Changing an antibody Fv against a Cellvibrio roadblock/LC7 domain-containing protein

The target, a roadblock/LC7 domain-containing protein from Cellvibrio (possibly just one domain of it): MMIEKNDFVIEKSELKNIFSKIFSSCNSIYATLISTTDGHPLVKQSRVNLNESTLAAMTSSCIALGDRIATEVEQNGCELTLIQNTEGYLAIKRVSRKWVITVLADKNVNLGLLLTATKNAAKLLEEELLASIKN

The starting Fv: VH: EVQLVESGGGLVQPGGSLRLSCAASGFTFDSYNMHWVRQAPGKGLEWVASIDILLDDTYYADSVKGRFTISADTSKNTAYLQMNSLRAEDTAVYYCARLEMTPHGQYYYWGQGTLVTVSS VL: DIQMTQSPSSLSASVGDRVTITCRASQSVNDYLAWYQQKPGKAPKLLIYSTSNLKSGVPSRFSGSRSGTDFTLTISSLQPEDFATYYCQQYFYILLTFGQGTKVEIK

Structure prediction before any mutation:
């Protein structure tokens, strides 16, 4: 069974597997959101209710600002933003030109595990989205 | 306008089974959390079960875990609560609720409720 | 496990009075707090969502506010139709929880 939202097309079982790997990698991770780079929510898995539209729009703006900063300092483009907050962390990772994955964790997270889980999920997600196009 | 209509309530003996339905109309039954909440006579509101229809993820209160099963049929825009091994303390009005997303926030629509009475 | 502690359990007030109902969350629920009005034999009716946003059609005499984990429903000038039981509900966590209710009786 496919989850299809415009160009975002993925097998439900593979998406659930990617989410499962994220949550099983670190207990402090409590939410994930996949959205478009122009700020539209697509899918999520979360132990909390998210304002998905607001979060998607804000993460799009964050990536865009990161790109401007990267250009200003001649580092090309922004691939990942980590935001450390008083009560938690979020990692915002570009999957491709079209998509973004955002991973939320509480303040007790192992930061290396958060970043690794986010990068691995982005890689798997990109591979599955590419496979859906070819098939 | 979103409308939720519960049905299937009735009188049942302890140990019996009952299946509740929650029919949705006014919006497409896509991929949202659906919840069952109950209210015993003269008591407050108690969450019972939830389903993420898109991912088929289910969640239960400890008081009903192993006895109740939440499910959904997207082709019928209907959620279900299968209640087995019913007990007197399960007597309540059962409501279904659906989270609605708006640009300005999130809130729940509620059905009218269906009464379940578990009595010898 | 998150608990919602609502107070008072009941109150009596006159038409025109200012009524305040409080709800305390045992841990942060962000702004994901709703207030419901329930009349006997009826389903709960949403008054306020996201702490302070009035649902369409709800009179402006109802308002909601927050200080940390303490949430307040205020009725600025109580009307006869406001006789009801009021519940707070957190929906930050998927495992929904409700306050025990506050019964408002009009003298």

The site comprised helical residues K12, L15, K16 and F19, strand residues I3, K5 and V43 to S46, and a loop from R47 to N51. At the start, CDR-H2 lay against the helix and strands, while CDR-L3 ran along the loop. All structures and outcomes here are model predictions, and none comes from an experiment.

Antibody residues are marked heavy or light and numbered sequentially along each chain; unmarked residues are the target's. Each variant was compared with the parent sequence, meaning the best design up to that point.

The first variant combined heavy I53Y, heavy L54E and light F92I. In CDR-H2, heavy I53 had no steady contact, while heavy L54 rested against I3 and V43 and hydrogen bonded to K12 through its backbone. In CDR-L3, light F92 touched V48 and paired backbones with N49. Together, the changes were predicted to weaken binding greatly. The complex could not be placed reliably, so there were no new contacts to read. A charge beside I3 and V43 is a plausible cause, but it was not tested alone.

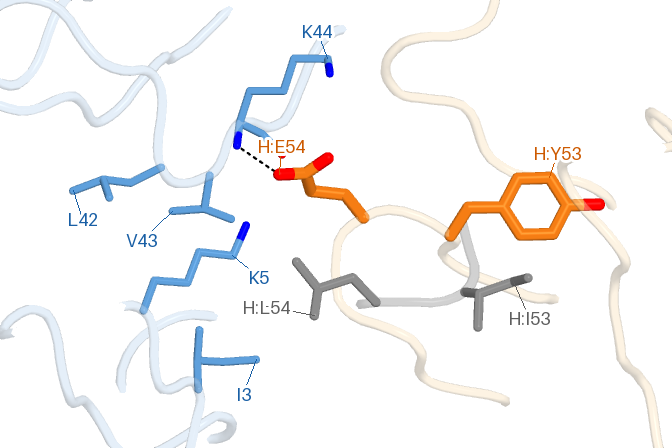
Heavy L54E and I53Y near I3, K5 and V43, with old side chains in gray, new ones in orange and target residues in blue. The close-ups each come from a single predicted structure, whose polar contacts are dashed; the text follows the consensus of the predictions, so the two can differ.

Next came heavy Q106Y in CDR-H3, with light Y93H and I94M in CDR-L3. Heavy Q106 had only grazed N49 to N51. Light Y93 touched V48, and light I94 touched R47 and V48 while pairing backbones with R47. With these changes, affinity was expected to hold steady, and the parent sequence stayed. Heavy Y106 met L50 and N51 and hydrogen bonded to the L50 backbone, light H93 largely let go of V48, and light M94 kept the isoleucine's contacts. Gain and loss may have cancelled.

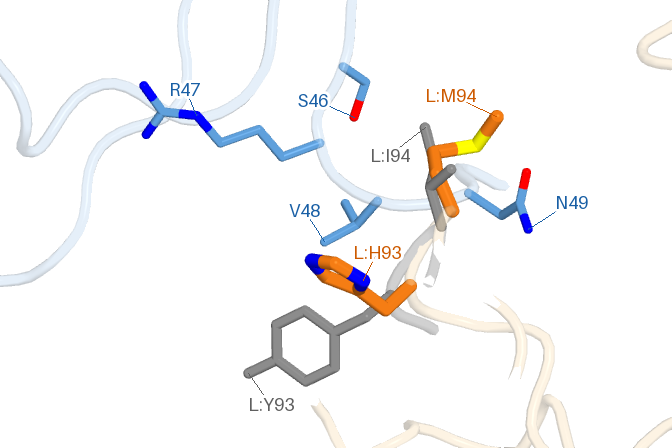
Light I94M and Y93H beside S46, R47, V48 and N49.

Heavy M101N and P103D, both in CDR-H3, were then tried with light Y93M. Heavy M101 had skimmed L50 to E52, heavy P103 had no lasting contact, and light Y93 lay against V48. In predicted binding, this was an improvement, and it became the parent sequence. None of the new residues made firm contact, although heavy Q106 now settled against N51. The benefit may have been indirect, and no single change can take the credit.

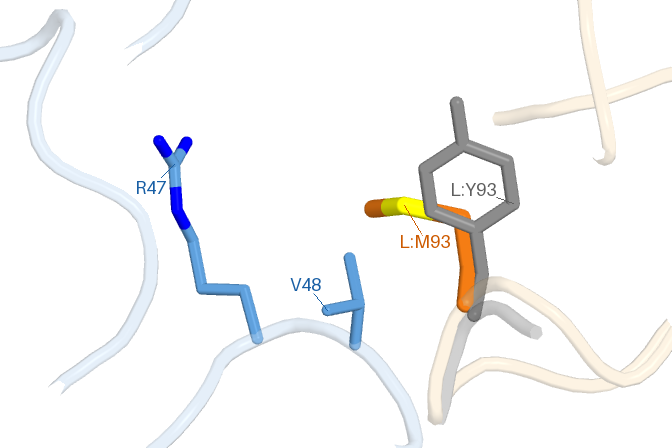
Light Y93M beside R47 and V48.

Light I94V shortened the side chain lying against R47 and V48. Modelled binding held, and the change was not kept. Valine made the same contacts, including the backbone hydrogen bond with R47, which suggests that isoleucine's extra carbon contributed little.

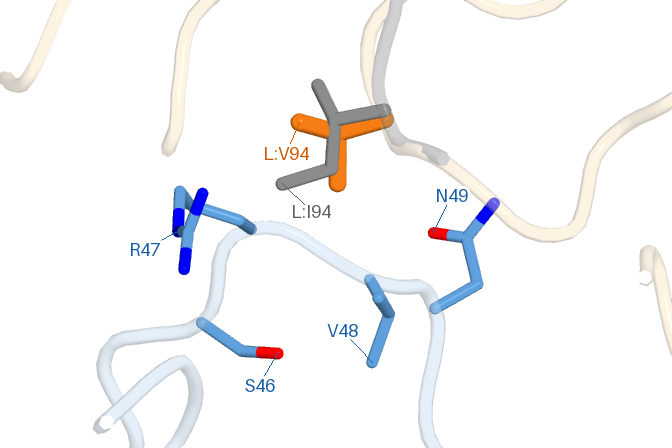
Light I94V alongside S46 to N49.

Heavy L55M replaced a CDR-H2 leucine that sat against F19 and Q45, its backbone hydrogen bonded to K16. The change left predicted binding about as it was and was not carried forward. Methionine kept the K16 bond and touched I3, L15, K16 and F19, but heavy D57 lost its hydrogen bond to Q45. That loss may have offset the wider nonpolar contact.

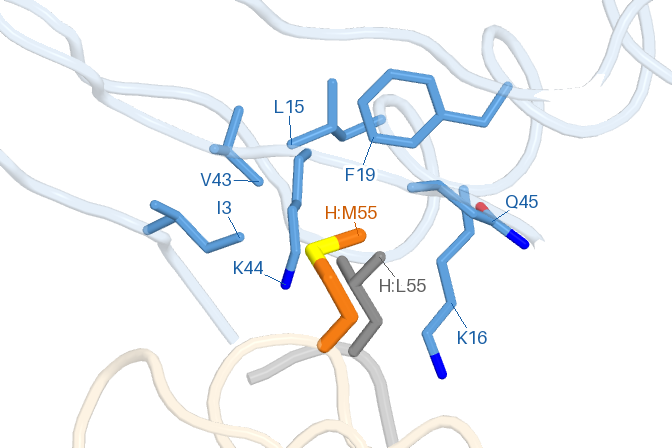
Heavy L55M among I3, L15, K16, F19 and Q45.

Light Y91T changed a CDR-L3 tyrosine whose backbone hydrogen bonded to N49. With threonine there, computed affinity rose sharply, and this became the parent sequence. The backbone bond remained. Light M93 gained contact with R47 and a backbone hydrogen bond to N49, and heavy N101 bonded to the L50 backbone. Meanwhile, heavy Q106 lost its hold on L50 and N51, and light Y32 came away from N49. The smaller side chain probably let the neighboring loops settle differently around N49.

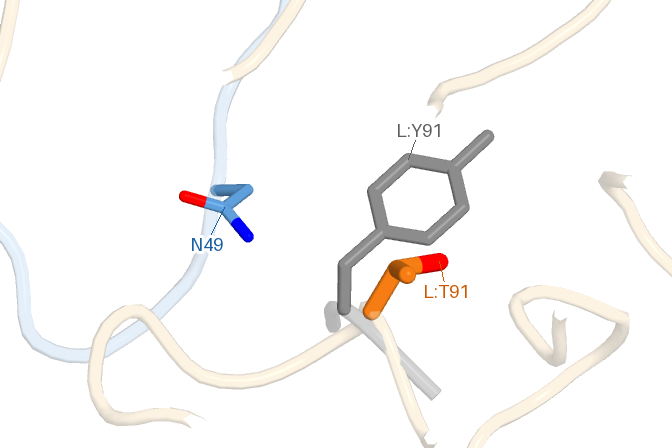
Light Y91T next to N49.

Heavy S31D and Y32G were made together in CDR-H1. Heavy S31 had only brushed K44 and E52, and heavy Y32 had no stable contact. Predicted binding was a step up from the parent sequence, and both changes were carried forward. Heavy D31 formed a salt bridge with K5 and a backbone hydrogen bond to K44, while heavy G32 stayed off the target and heavy N101 lost its bond to L50. The new charge pair is the likeliest explanation, though the glycine's share cannot be separated out.

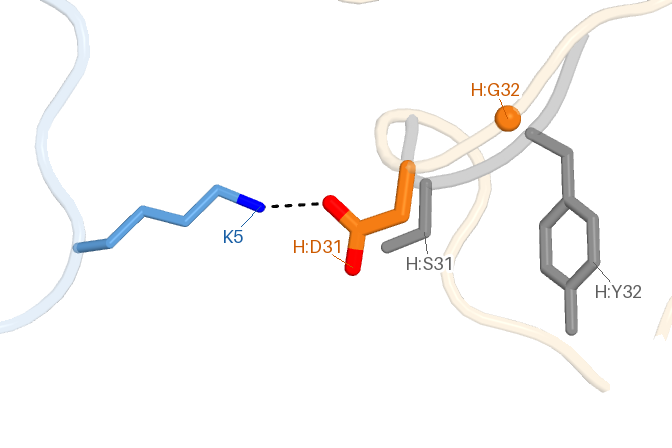
Heavy S31D and Y32G with K5.

Another variant paired heavy L55F with light I94T. The leucine contacted K16, F19 and Q45, and the isoleucine by now lay along S46 to N49. Modelled binding worsened. Heavy F55 touched L15, K16, F19 and V43 but not Q45, while light T94 left S46 and added a hydrogen bond to the R47 backbone. Either a rigid ring by the helix or a more polar side chain on the loop could have been responsible.

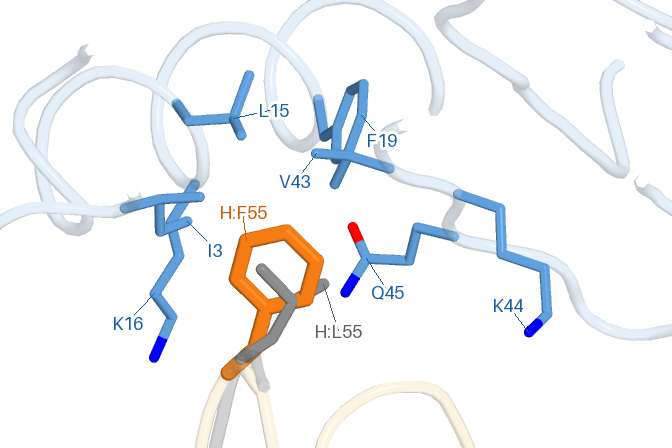
Heavy L55F among L15, K16, F19, V43 and Q45.

Heavy L55R and D56N came with light F92W. Heavy L55 sat against F19 and Q45, heavy D56 was at the edge of contact with K12 and K16, and light F92 engaged V48 and N49. The set was predicted to weaken binding substantially. Light W92 kept the old contacts, and heavy N56 had no steady ones. Heavy R55 still met F19 and hydrogen bonded to Q45 and the K44 backbone, but the K16 bond disappeared, as did the bond from heavy D57 to Q45. Adding a positive charge and removing a negative one probably suited this lysine-rich surface poorly.

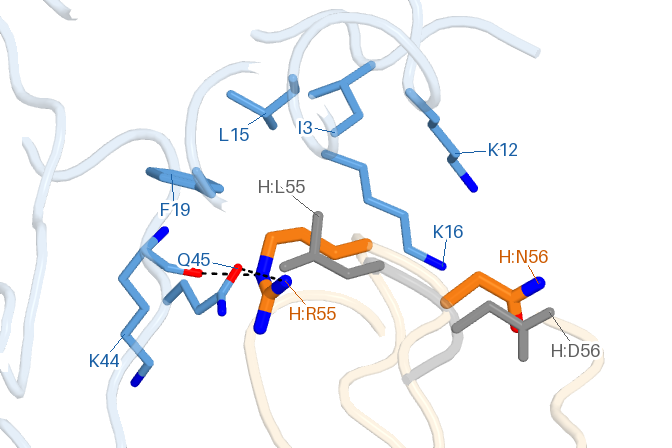
Heavy L55R and D56N near K12, K16, F19, K44 and Q45.

Heavy L99G removed a CDR-H3 side chain that leaned on N49. With glycine there, affinity was expected to fall. The position lost its contact, although hydrogen bonds appeared from heavy N101 to E52, the heavy T102 backbone to N51, and heavy Q106 to N49. These apparently could not make up for the lost packing, or for the flexibility that glycine adds to a loop.

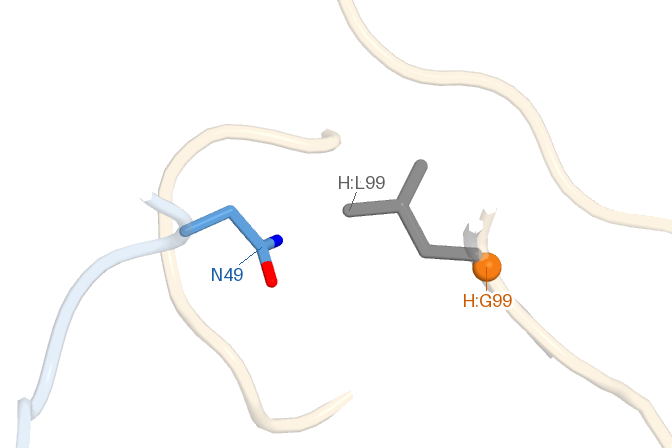
Heavy L99G next to N49.

Heavy L55Y, on its own, put a tyrosine where leucine met F19 and Q45. In predicted binding, it was a large step backward from the parent sequence. Tyrosine touched L15, K16, F19 and Q45, kept the K16 bond and added one to the K44 backbone. However, heavy L54 came off V43 and light M93 came off R47. Since flexible methionine had been tolerated, the bulky ring may have fitted only by displacing other parts of the interface.

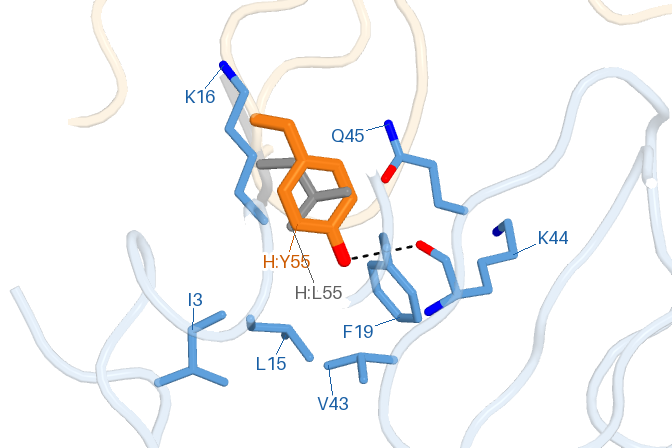
Heavy L55Y among L15, K16, F19, K44 and Q45.

Heavy L54F was combined with heavy Y108Q. The leucine rested on I3 and V43, and the CDR-H3 tyrosine hydrogen bonded to N49. Computed binding worsened markedly. Heavy F54 kept the leucine's contacts, reached K5 and made a backbone bond to K12, but the salt bridge between heavy D31 and K5 broke. Heavy Q108 lost touch with the target, while heavy N101 and heavy Q106 gained bonds to the loop's backbone. Crowding at K5, the missing tyrosine bond, or both could explain the drop.

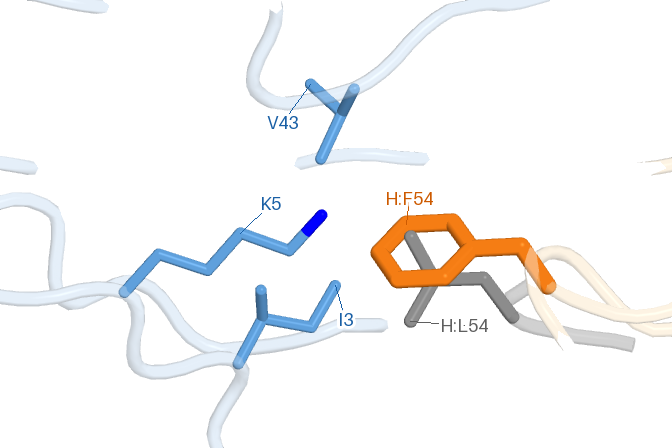
Heavy L54F beside I3, K5 and V43.

Light F92L, M93Y and I94V altered adjacent CDR-L3 residues, which had lain against V48, R47 and the S46 to N49 stretch, respectively. They left predicted binding essentially unchanged, so the parent sequence stayed. Light L92 and light Y93 touched V48, light V94 touched R47 to N49, and all kept their backbone hydrogen bonds. This segment seemed to depend more on its backbone than on the exact hydrophobic side chains.

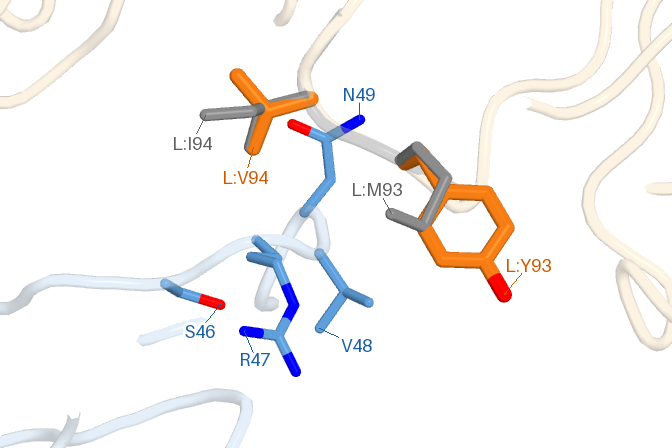
Light I94V and M93Y alongside S46 to N49.

Light T91Y put tyrosine back in place of the threonine whose backbone bonded to N49. With this change, modelled affinity fell steeply. The backbone bond survived, but heavy Y108 lost its hydrogen bond to N49. As in the earlier swap, the side chain appeared to act through its neighbors, with the large ring disturbing their arrangement around N49.

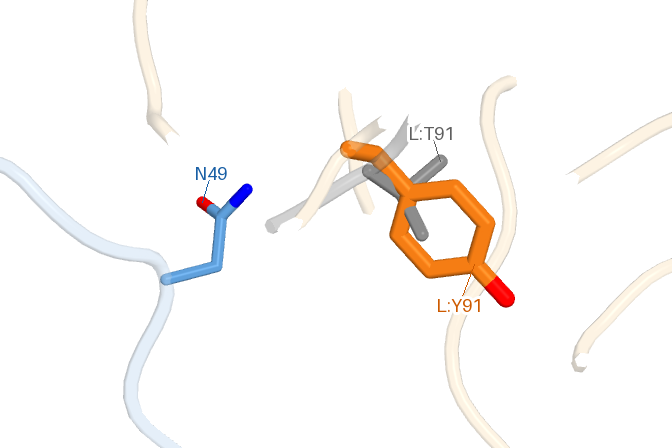
Light T91Y next to N49.

The best design carried heavy S31D, Y32G, M101N and P103D with light Y91T and Y93M, and was predicted to bind far better than the start, with a confidently modelled interface: VH: EVQLVESGGGLVQPGGSLRLSCAASGFTFDDGNMHWVRQAPGKGLEWVASIDILLDDTYYADSVKGRFTISADTSKNTAYLQMNSLRAEDTAVYYCARLENTDHGQYYYWGQGTLVTVSS VL: DIQMTQSPSSLSASVGDRVTITCRASQSVNDYLAWYQQKPGKAPKLLIYSTSNLKSGVPSRFSGSRSGTDFTLTISSLQPEDFATYYCQQTFMILLTFGQGTKVEIK

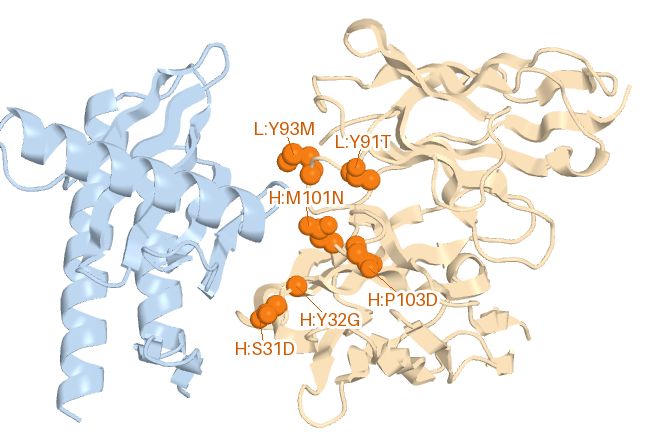
The whole final complex, with the target in pale blue, the Fv in pale orange and side chains that differ from the start as orange spheres.

On the helix and strands, the predictions favored aliphatic side chains flanked by acidic ones: heavy L54 on I3 and V43, heavy L55 on F19 and Q45, and heavy D31 and heavy D57 paired with K5 and K16, respectively. On the loop, they favored surrounding N49 with packing from heavy L99, a hydrogen bond from heavy Y108 and backbone bonds from CDR-L3. There, compact threonine suited light 91, while light 92 to 94 accepted several hydrophobic side chains along R47 and V48.

The predictions argued most directly against tyrosine at light 91 or heavy 55 and glycine at heavy 99. Phenylalanine or arginine at heavy 55, glutamate or phenylalanine at heavy 54, and glutamine at heavy 108 also looked unfavorable, though each was tried only alongside other changes.